An aspartate on one of the target's helices sits in the thick of this binding site, where the starting nanobody meets it with an arginine, a serine and a phenylalanine. The target is a bacterial protein described as phage-related, and the nanobody is a single antibody domain of 117 residues. Every structure and effect here comes from a computer's assessment of the modelled interface, with nothing measured at the bench.

Target: MKRLPARFFRSANNVEPVKEWLKTLDREDCRIIGSDIKDVEFSFPIGLPLCRALSGYKDLWEIRSKITGGKIARVIFYISNGEMILLHGFIKKSQKTPKKEIDLAVKRQKEHQKYD

Starting nanobody: QVQLQESGGGLVQPGGSLRLSCAASGFTVSDYSMRWYRQAPGEEREFVAFISSSYGTTNYADSVKGRFTISRDNGKNTLYLQMNSLKPEDTAVYFCVAWDGFYPLSWGQGTQVTVSS

Here is the predicted structure of the unmutated complex.
């Protein structure tokens, strides 16, 4: 029985960026994203369209949520000690994940690995 | 009112098949992550399968992969679980559930499946 419990990344300032980002969204969008995160928890590994590995980045994955307004929400996570660590969430209309969003997730990944 | 009603359970021989149905009212099945869970006597509820709200992506517990298929009929607002190659260890009460973000919105009453050797 394979399960990958989700945890919010917590910064040095004791802030959980993905959790705070979710609070800024419309209720319906937050519901969709939360349900998708929960679905990945119960079934990882799972593939496109819901979830994919980020090519060229060790242990980075994204969850892709089809939210209101024709937009795609992305939540980038990495796996640490059997847990899905939620690093960064953002919304783009395009299919391509901008490098600056991935770079922020990598920065948080390295911060998390340092303090584990 | 939000309601889920399971049906289709029963007694079946090992190797047999059953199809469970879960009729939904008060919400649209395709808008929610829908799941099947099961509970054998003296055990905790166990995840069986889901179908996601975003893309209709499906997945299964390892114990049922290749034997069970989750699906939905949006025209009938109904969730299904096709269970093939049934084993005695599949004996349980089966529940459908609609998931609202991180939390369950509603559970069904459950339907008993008994696989007798």
């Amino acid at each position: 029985m394979k399960r990958l419990p989700a945890r919010f990344f917590r910064s040095a300032n004791n802030v959980e960026p993905v959790k705070e980002w979710l609070k800024t969204l419309d209720r319906e969008d937050c519901r969709i994203i939360g349900s998708d995160i929960k679905d990945v928890e119960f079934s990882f590994p799972i593939g496109l369209p819901l979830c994919r590995a980020l090519s060229g980045y060790k242990d980075l994955w994204e969850i892709r949520s089809k939210i209101t307004g024709g937009k795609i929400a992305r939540v980038i996570f990495y796996i640490s000690n059997g847990e899905m660590i939620l690093l960064h969430g953002f919304i783009k209309k395009s299919q391509k994940t901008p490098k600056k969003e991935i770079d922020l997730a990598v920065k948080r990944q390295k911060e998390h690995q340092k303090y584990d | 009112q939000v309601q889920l009603q399971e049906s289709g359970g029963g007694l079946v021989q090992p190797g047999g098949s059953l199809r469970l149905s879960c009729a939904a009212s008060g919400f649209t099945v395709s808008d929610y992550s829908m799941r099947w869970y099961r509970q054998a006597p003296g055990e905790e509820r166990e995840f069986v399968a889901f179908i996601s709200s975003s893309y209709g992506t499906t997945n299964y517990a390892d114990s049922v992969k290749g034997r069970f298929t989750i699906s939905r009929d949006n025209g009938k607002n109904t969730l299904y679980l096709q269970m093939n190659s049934l084993k005695p260890e599949d004996t349980a009460v089966y529940f459908c559930v609609a998931w609202d973000g991180f939390y369950p919105l509603s559970w069904g009453q459950g339907t008993q499946v008994t696989v007798s050797s």

Numbering runs straight along each chain, without an antibody scheme, which makes that aspartate target D39. All mutations are in the nanobody, and each mutant is compared with the parent, the best design up to that point.

Q: What does D31N+Y55R do? In CDR1, D31 hydrogen bonds through its backbone to target R31. In CDR2, Y55 lies against target P49, L50, R64 and K66 and hydrogen bonds to the R64 backbone.

A: The pair is predicted to be damaging, and the mutant cannot be placed reliably. An arginine may be unwelcome beside the positive target R64 and K66, though either mutation could be responsible.

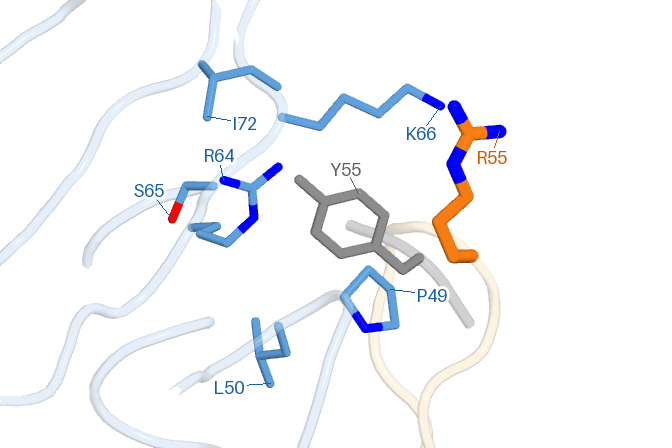
Y55R, laid onto the parent's pose near target P49, L50, R64 and K66, with the old side chain gray, the new one orange and target residues blue. Here and below, any dashes link polar atoms that lie close in one sampled model; the text goes by what most predictions agree on, which may be fewer bonds.

Q: How does F50H+D100T fare? F50 in CDR2 covers target D39, S43 and I46, while D100 in CDR3 rests against target R31.

A: It underperforms in silico, with an uncertain pose. Histidine is a more polar cover for the isoleucine, and threonine removes a negative charge beside an arginine, so both may contribute.

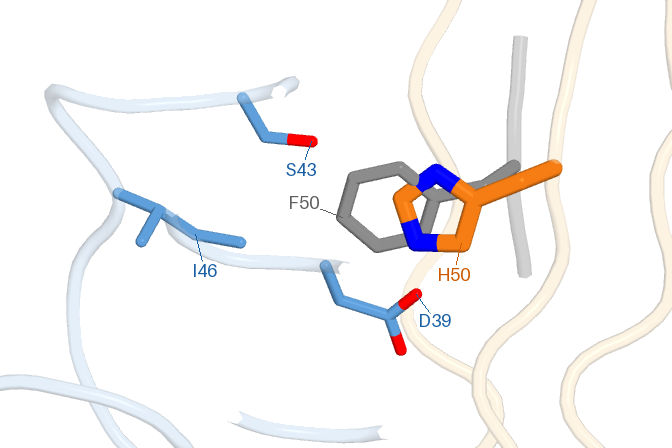
F50H beside target D39, S43 and I46.

Q: What about F102L? This CDR3 phenylalanine nestles among target L22, G34, I37 and K38.

A: The modelled interface deteriorates, and no dependable pose emerges. Leucine is also hydrophobic, so the loss suggests that this spot needs the size or flat shape of the ring.

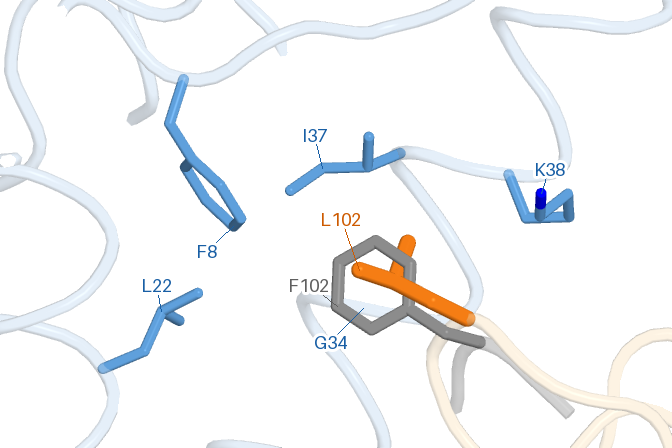
F102L among target F8, L22, G34, I37 and K38.

Q: What happens with Y55L+F102I? Y55 lies across the patch around target P49 and K66, and F102 sits by target L22 and I37.

A: The pair is predicted to destabilize the complex severely, leaving the binding mode unresolved. Branched aliphatic side chains probably cover less surface than the rings did, but their separate costs are unknown.

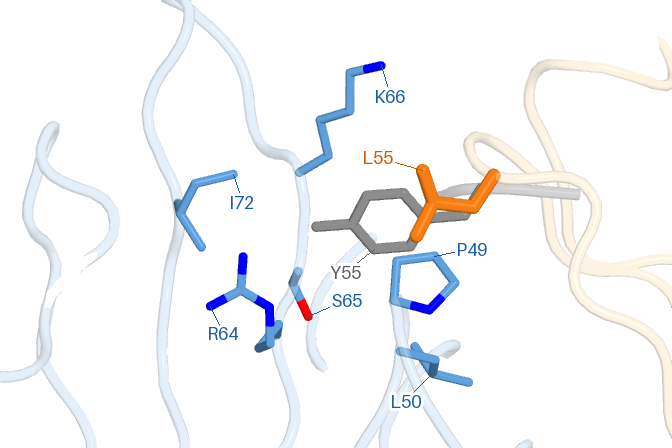
Y55L, laid onto the parent's pose near target P49, L50, R64 and K66.

Q: And D31S+T57V? D31 has its backbone hydrogen bond to target R31, and T57 in CDR2 touches target I46 and L50.

A: The modelled interface improves, and this mutant becomes the parent. S31 keeps the backbone bond, while V57 contacts target I46 and P49. Trading threonine's hydroxyl for a methyl plausibly suits those nonpolar neighbours, although the gain cannot be assigned to one mutation.

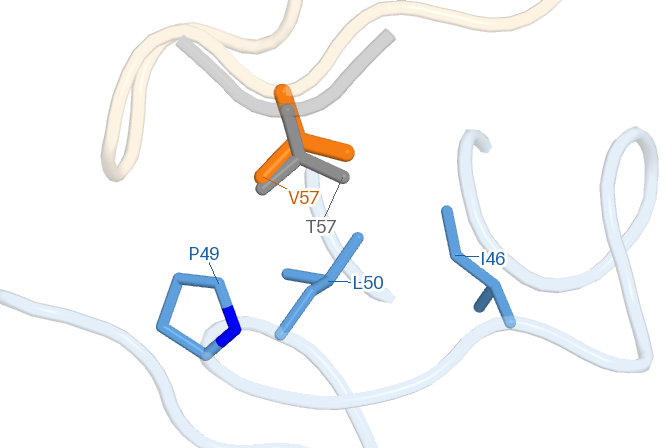
T57V beside target I46, P49 and L50.

Q: What does Y55R do by itself? In this parent, Y55 leans on target P49, L50 and K66.

A: It is predicted to be highly damaging, with no trustworthy pose. This time the arginine alone is responsible, probably because it removes the ring and brings positive charge close to target R64 and K66.

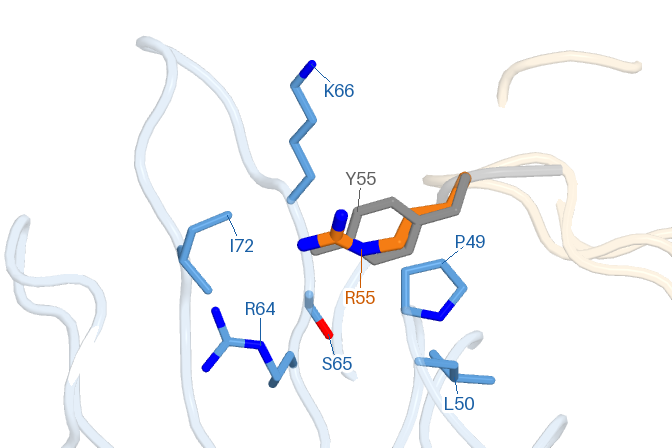
Y55R near target P49, L50, R64 and K66.

Q: How about Y55T+N59L? Y55 touches target P49, L50 and K66, and N59 in CDR2 sits against target S43.

A: The mutant underperforms badly in silico and has no clear docking position. Threonine is likely too short to span the tyrosine's patch, and leucine puts a nonpolar group beside a serine.

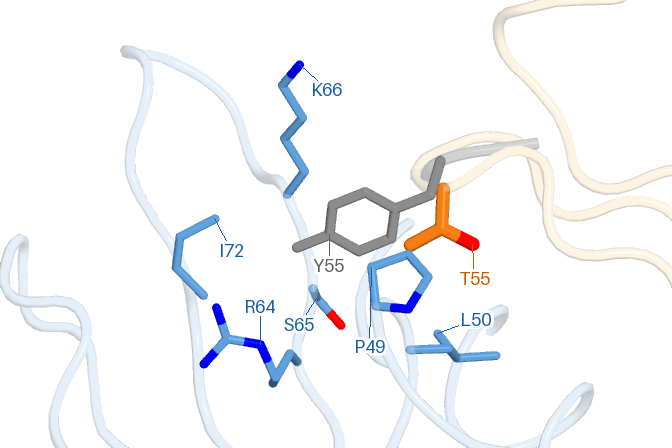
Y55T, laid onto the parent's pose near target P49, L50 and K66.

Q: What comes of Y32F+S33N in CDR1? Y32 rests on target R31, and S33 hydrogen bonds to target D39.

A: The modelled interface deteriorates sharply, and the pose is in doubt. Asparagine may be too long to reproduce the serine's bond, or the tyrosine's hydroxyl may matter in a way the contacts don't show.

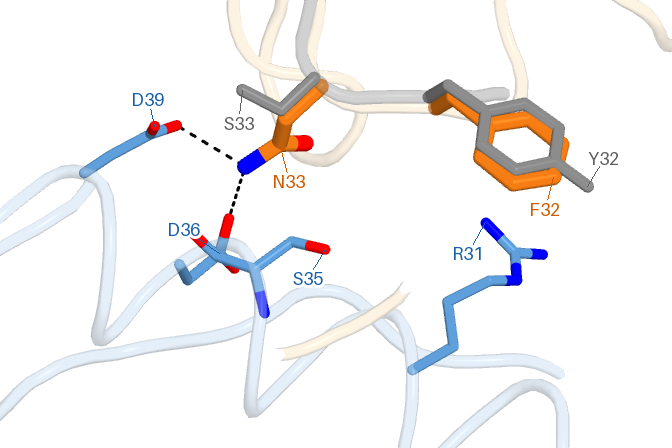
Y32F+S33N near target R31, S35, D36 and D39.

Q: What is the effect of V29I+Y55F? V29 in CDR1 has no consistent contact with the target, while Y55 meets target P49, L50 and K66.

A: This mutant outperforms the parent in silico and replaces it. I29 makes no lasting contact either, and F55 touches target P49, K66 and I72. Nearby, the nanobody's S54 gains a backbone hydrogen bond to target D36 and contacts with target S65 and K66, while S31 loses its backbone bond to target R31. Dropping the hydroxyl may let the ring and its loop settle better, though I29 could help indirectly.

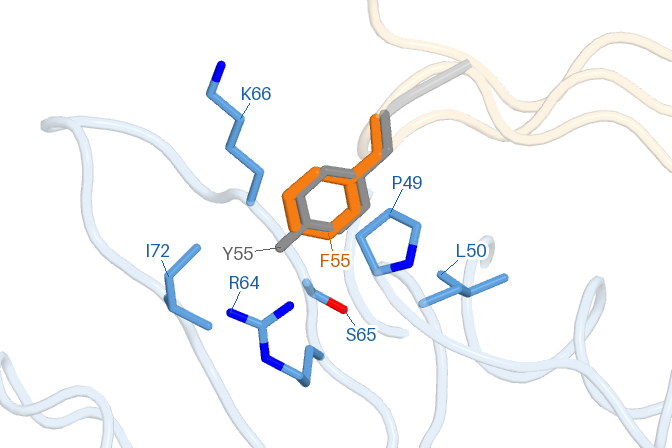
Y55F among target P49, L50, K66 and I72.

Q: Where does F55V+D100E lead? F55 lies against target P49, K66 and I72, and D100 against target R31.

A: It is predicted to be very damaging, and the placement is unreliable. Glutamate keeps the charge while valine gives up the ring, making position 55 the likelier culprit, though the longer acid may also fit poorly.

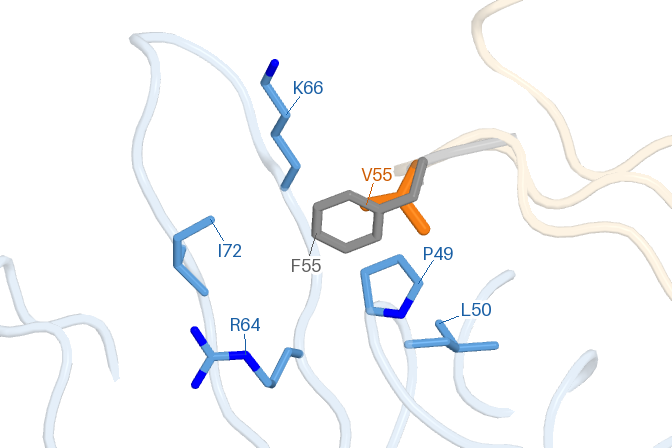
F55V near target P49, K66 and I72.

Q: What does S31A+F102V change? S31 only grazes target E28, R31 and I32, whereas F102 is surrounded by target F8, L22, G34, I37 and K38.

A: The pair is predicted to destabilize the complex greatly. A31 makes a backbone hydrogen bond to target R31, but V102 reaches only target K38. The vacated hydrophobic pocket is the probable cause, in line with F102L.

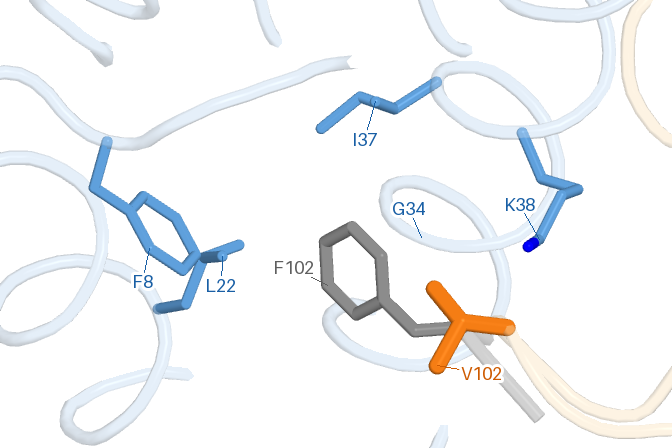
F102V with target F8, L22, G34, I37 and K38.

Q: How does S53N fare? This CDR2 serine brushes target I32, S35, D36 and D39.

A: It underperforms in silico. N53 makes only light contact with target R31, I32, D36 and D39. The nanobody's S31 regains its backbone bond to target R31, but S54 loses its backbone bond to target D36, suggesting that the larger side chain nudges CDR2 out of place.

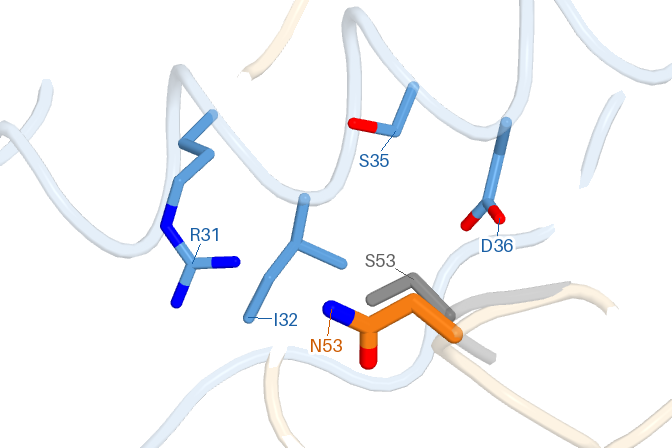
S53N near target R31, I32, S35 and D36.

Q: What about G56D? This CDR2 glycine has no persistent contact with the target.

A: The mutation is predicted to be advantageous and is carried into the parent. D56 has no steady partner either, and the nanobody's W99 loses a backbone hydrogen bond to target S35, so the contacts don't explain the gain. A stiffer loop or longer-range attraction to the target's basic residues is possible.

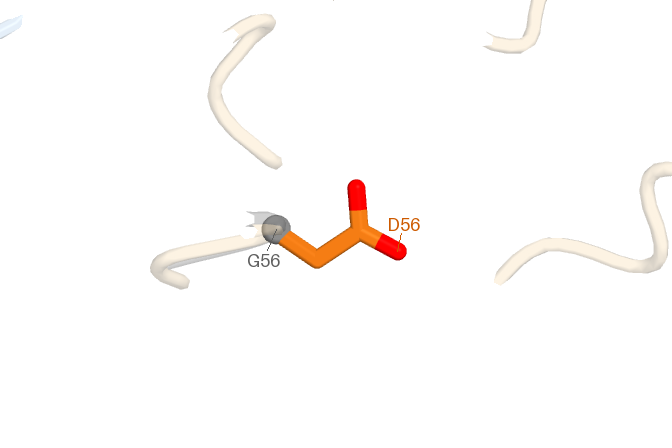
G56D, with no target residue close enough to be drawn.

Q: What happens with S52Y+F55Y? S52 in CDR2 skims target D36, D39 and L50, and F55 contacts target P49, R64, K66 and I72.

A: The modelled interface deteriorates greatly, with no convincing pose. Earlier parents accommodated tyrosine at 55, so crowding by the bulky Y52 is the more likely explanation.

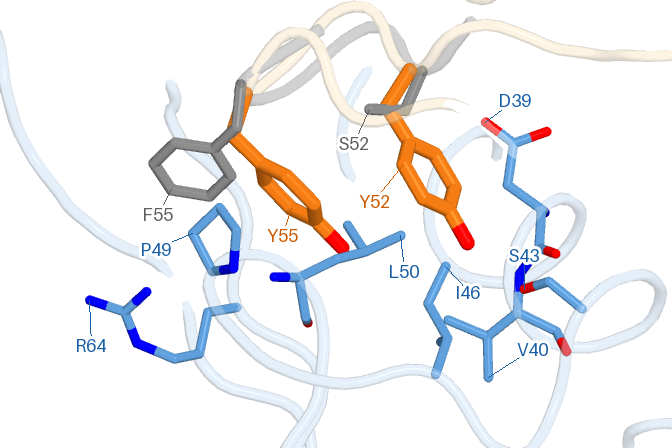
S52Y+F55Y, laid onto the parent's pose near target D39, S43, I46, P49, L50 and R64.

Q: And S53R? The serine is in slight contact with target I32, S35, D36 and D39.

A: It is predicted to be strongly damaging. R53 touches target I32 and hydrogen bonds to target D39 and the K66 backbone, and F50 picks up target I46. However, the nanobody's Y32 loses target R31, its R35 loses a bond to the target K38 backbone, and its V57 loses target P49. As with asparagine, making room for a larger residue seems to disturb contacts elsewhere.

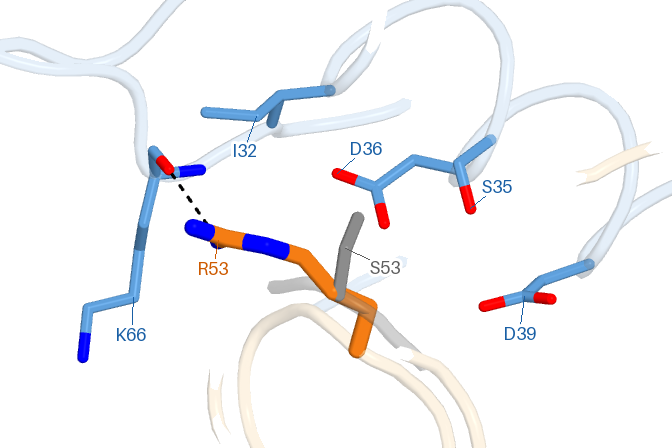
S53R among target I32, S35, D36, D39 and K66.

Q: What does S31D+S52T do? S31 now hydrogen bonds to target R31, and S52 lightly touches target D36, D39 and L50.

A: The mutant falls far below the parent in silico, and its pose is uncertain. Threonine's extra methyl may crowd position 52, but restoring the original aspartate at 31 could also carry a cost.

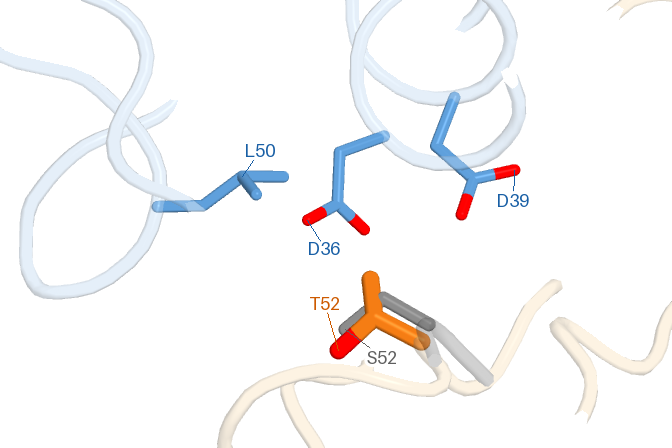
S52T near target D36, D39 and L50.

Q: How does S54F+D100H turn out? S54 hydrogen bonds to target D36 and the K66 backbone and lies against target S65 and K66. D100 forms a salt bridge with target R27 and touches target R31.

A: The pair is predicted to destabilize the complex heavily, and no reliable pose is found. Phenylalanine cannot supply the serine's side-chain hydrogen bonding, and histidine lacks the charge for the salt bridge, so either could account for it.

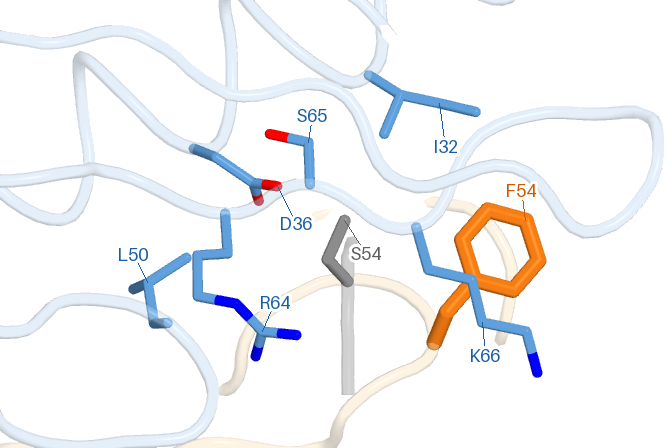
S54F near target D36, R64, S65 and K66.

Q: What about F50K+S54T? F50 covers target D39 and S43, while S54 links target D36 and K66 through hydrogen bonds.

A: The modelled interface deteriorates steeply, and the arrangement is unresolved. Lysine might pair with target D39, but it sacrifices the ring and may compete with the nanobody's R35. Threonine keeps a hydroxyl, yet may be too bulky here.

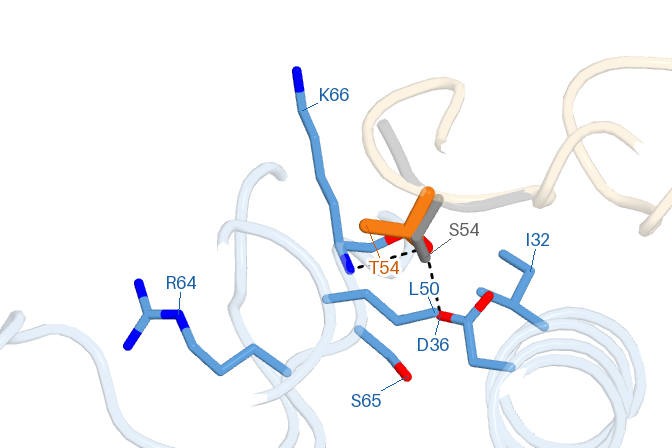
S54T near target D36, R64, S65 and K66.

The best design overall is the G56D mutant, which carries V29I+D31S+Y55F+G56D+T57V. It far outperforms the starting nanobody in silico, and its interface is predicted with confidence.

Final nanobody: QVQLQESGGGLVQPGGSLRLSCAASGFTISSYSMRWYRQAPGEEREFVAFISSSFDVTNYADSVKGRFTISRDNGKNTLYLQMNSLKPEDTAVYFCVAWDGFYPLSWGQGTQVTVSS

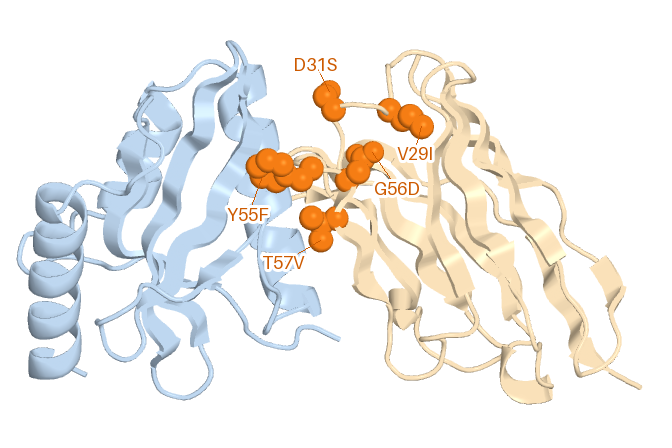
The final complex, with the target pale blue, the nanobody pale orange and side chains that differ from the start as orange spheres.

For this target, the predictions favor two aromatic anchors: F102 in the pocket formed by target F8, L22, G34, I37 and K38, and F55 against target P49, R64, K66 and I72. Beside the latter, valine at 57 appears to suit target I46, P49 and L50.

The modelled polar core pairs the nanobody's S33 and R35 with target D39, and its S54 with target D36 and K66. Its F47 and F50 cover target F42 and S43 respectively, and its S31 and Y32 meet target R31. Aspartates at 100 and framework position 62 form salt bridges with target R27 and R3, and another at 56 helps without a steady contact.

The predictions favor keeping the serines at 52 to 54 small, and they disfavor arginine at 55 or aliphatic substitutes for either anchor. The clearest warnings are F102L, Y55R, S53N and S53R, each tested alone, while the rest of the advice leans on paired mutations and modelled contacts.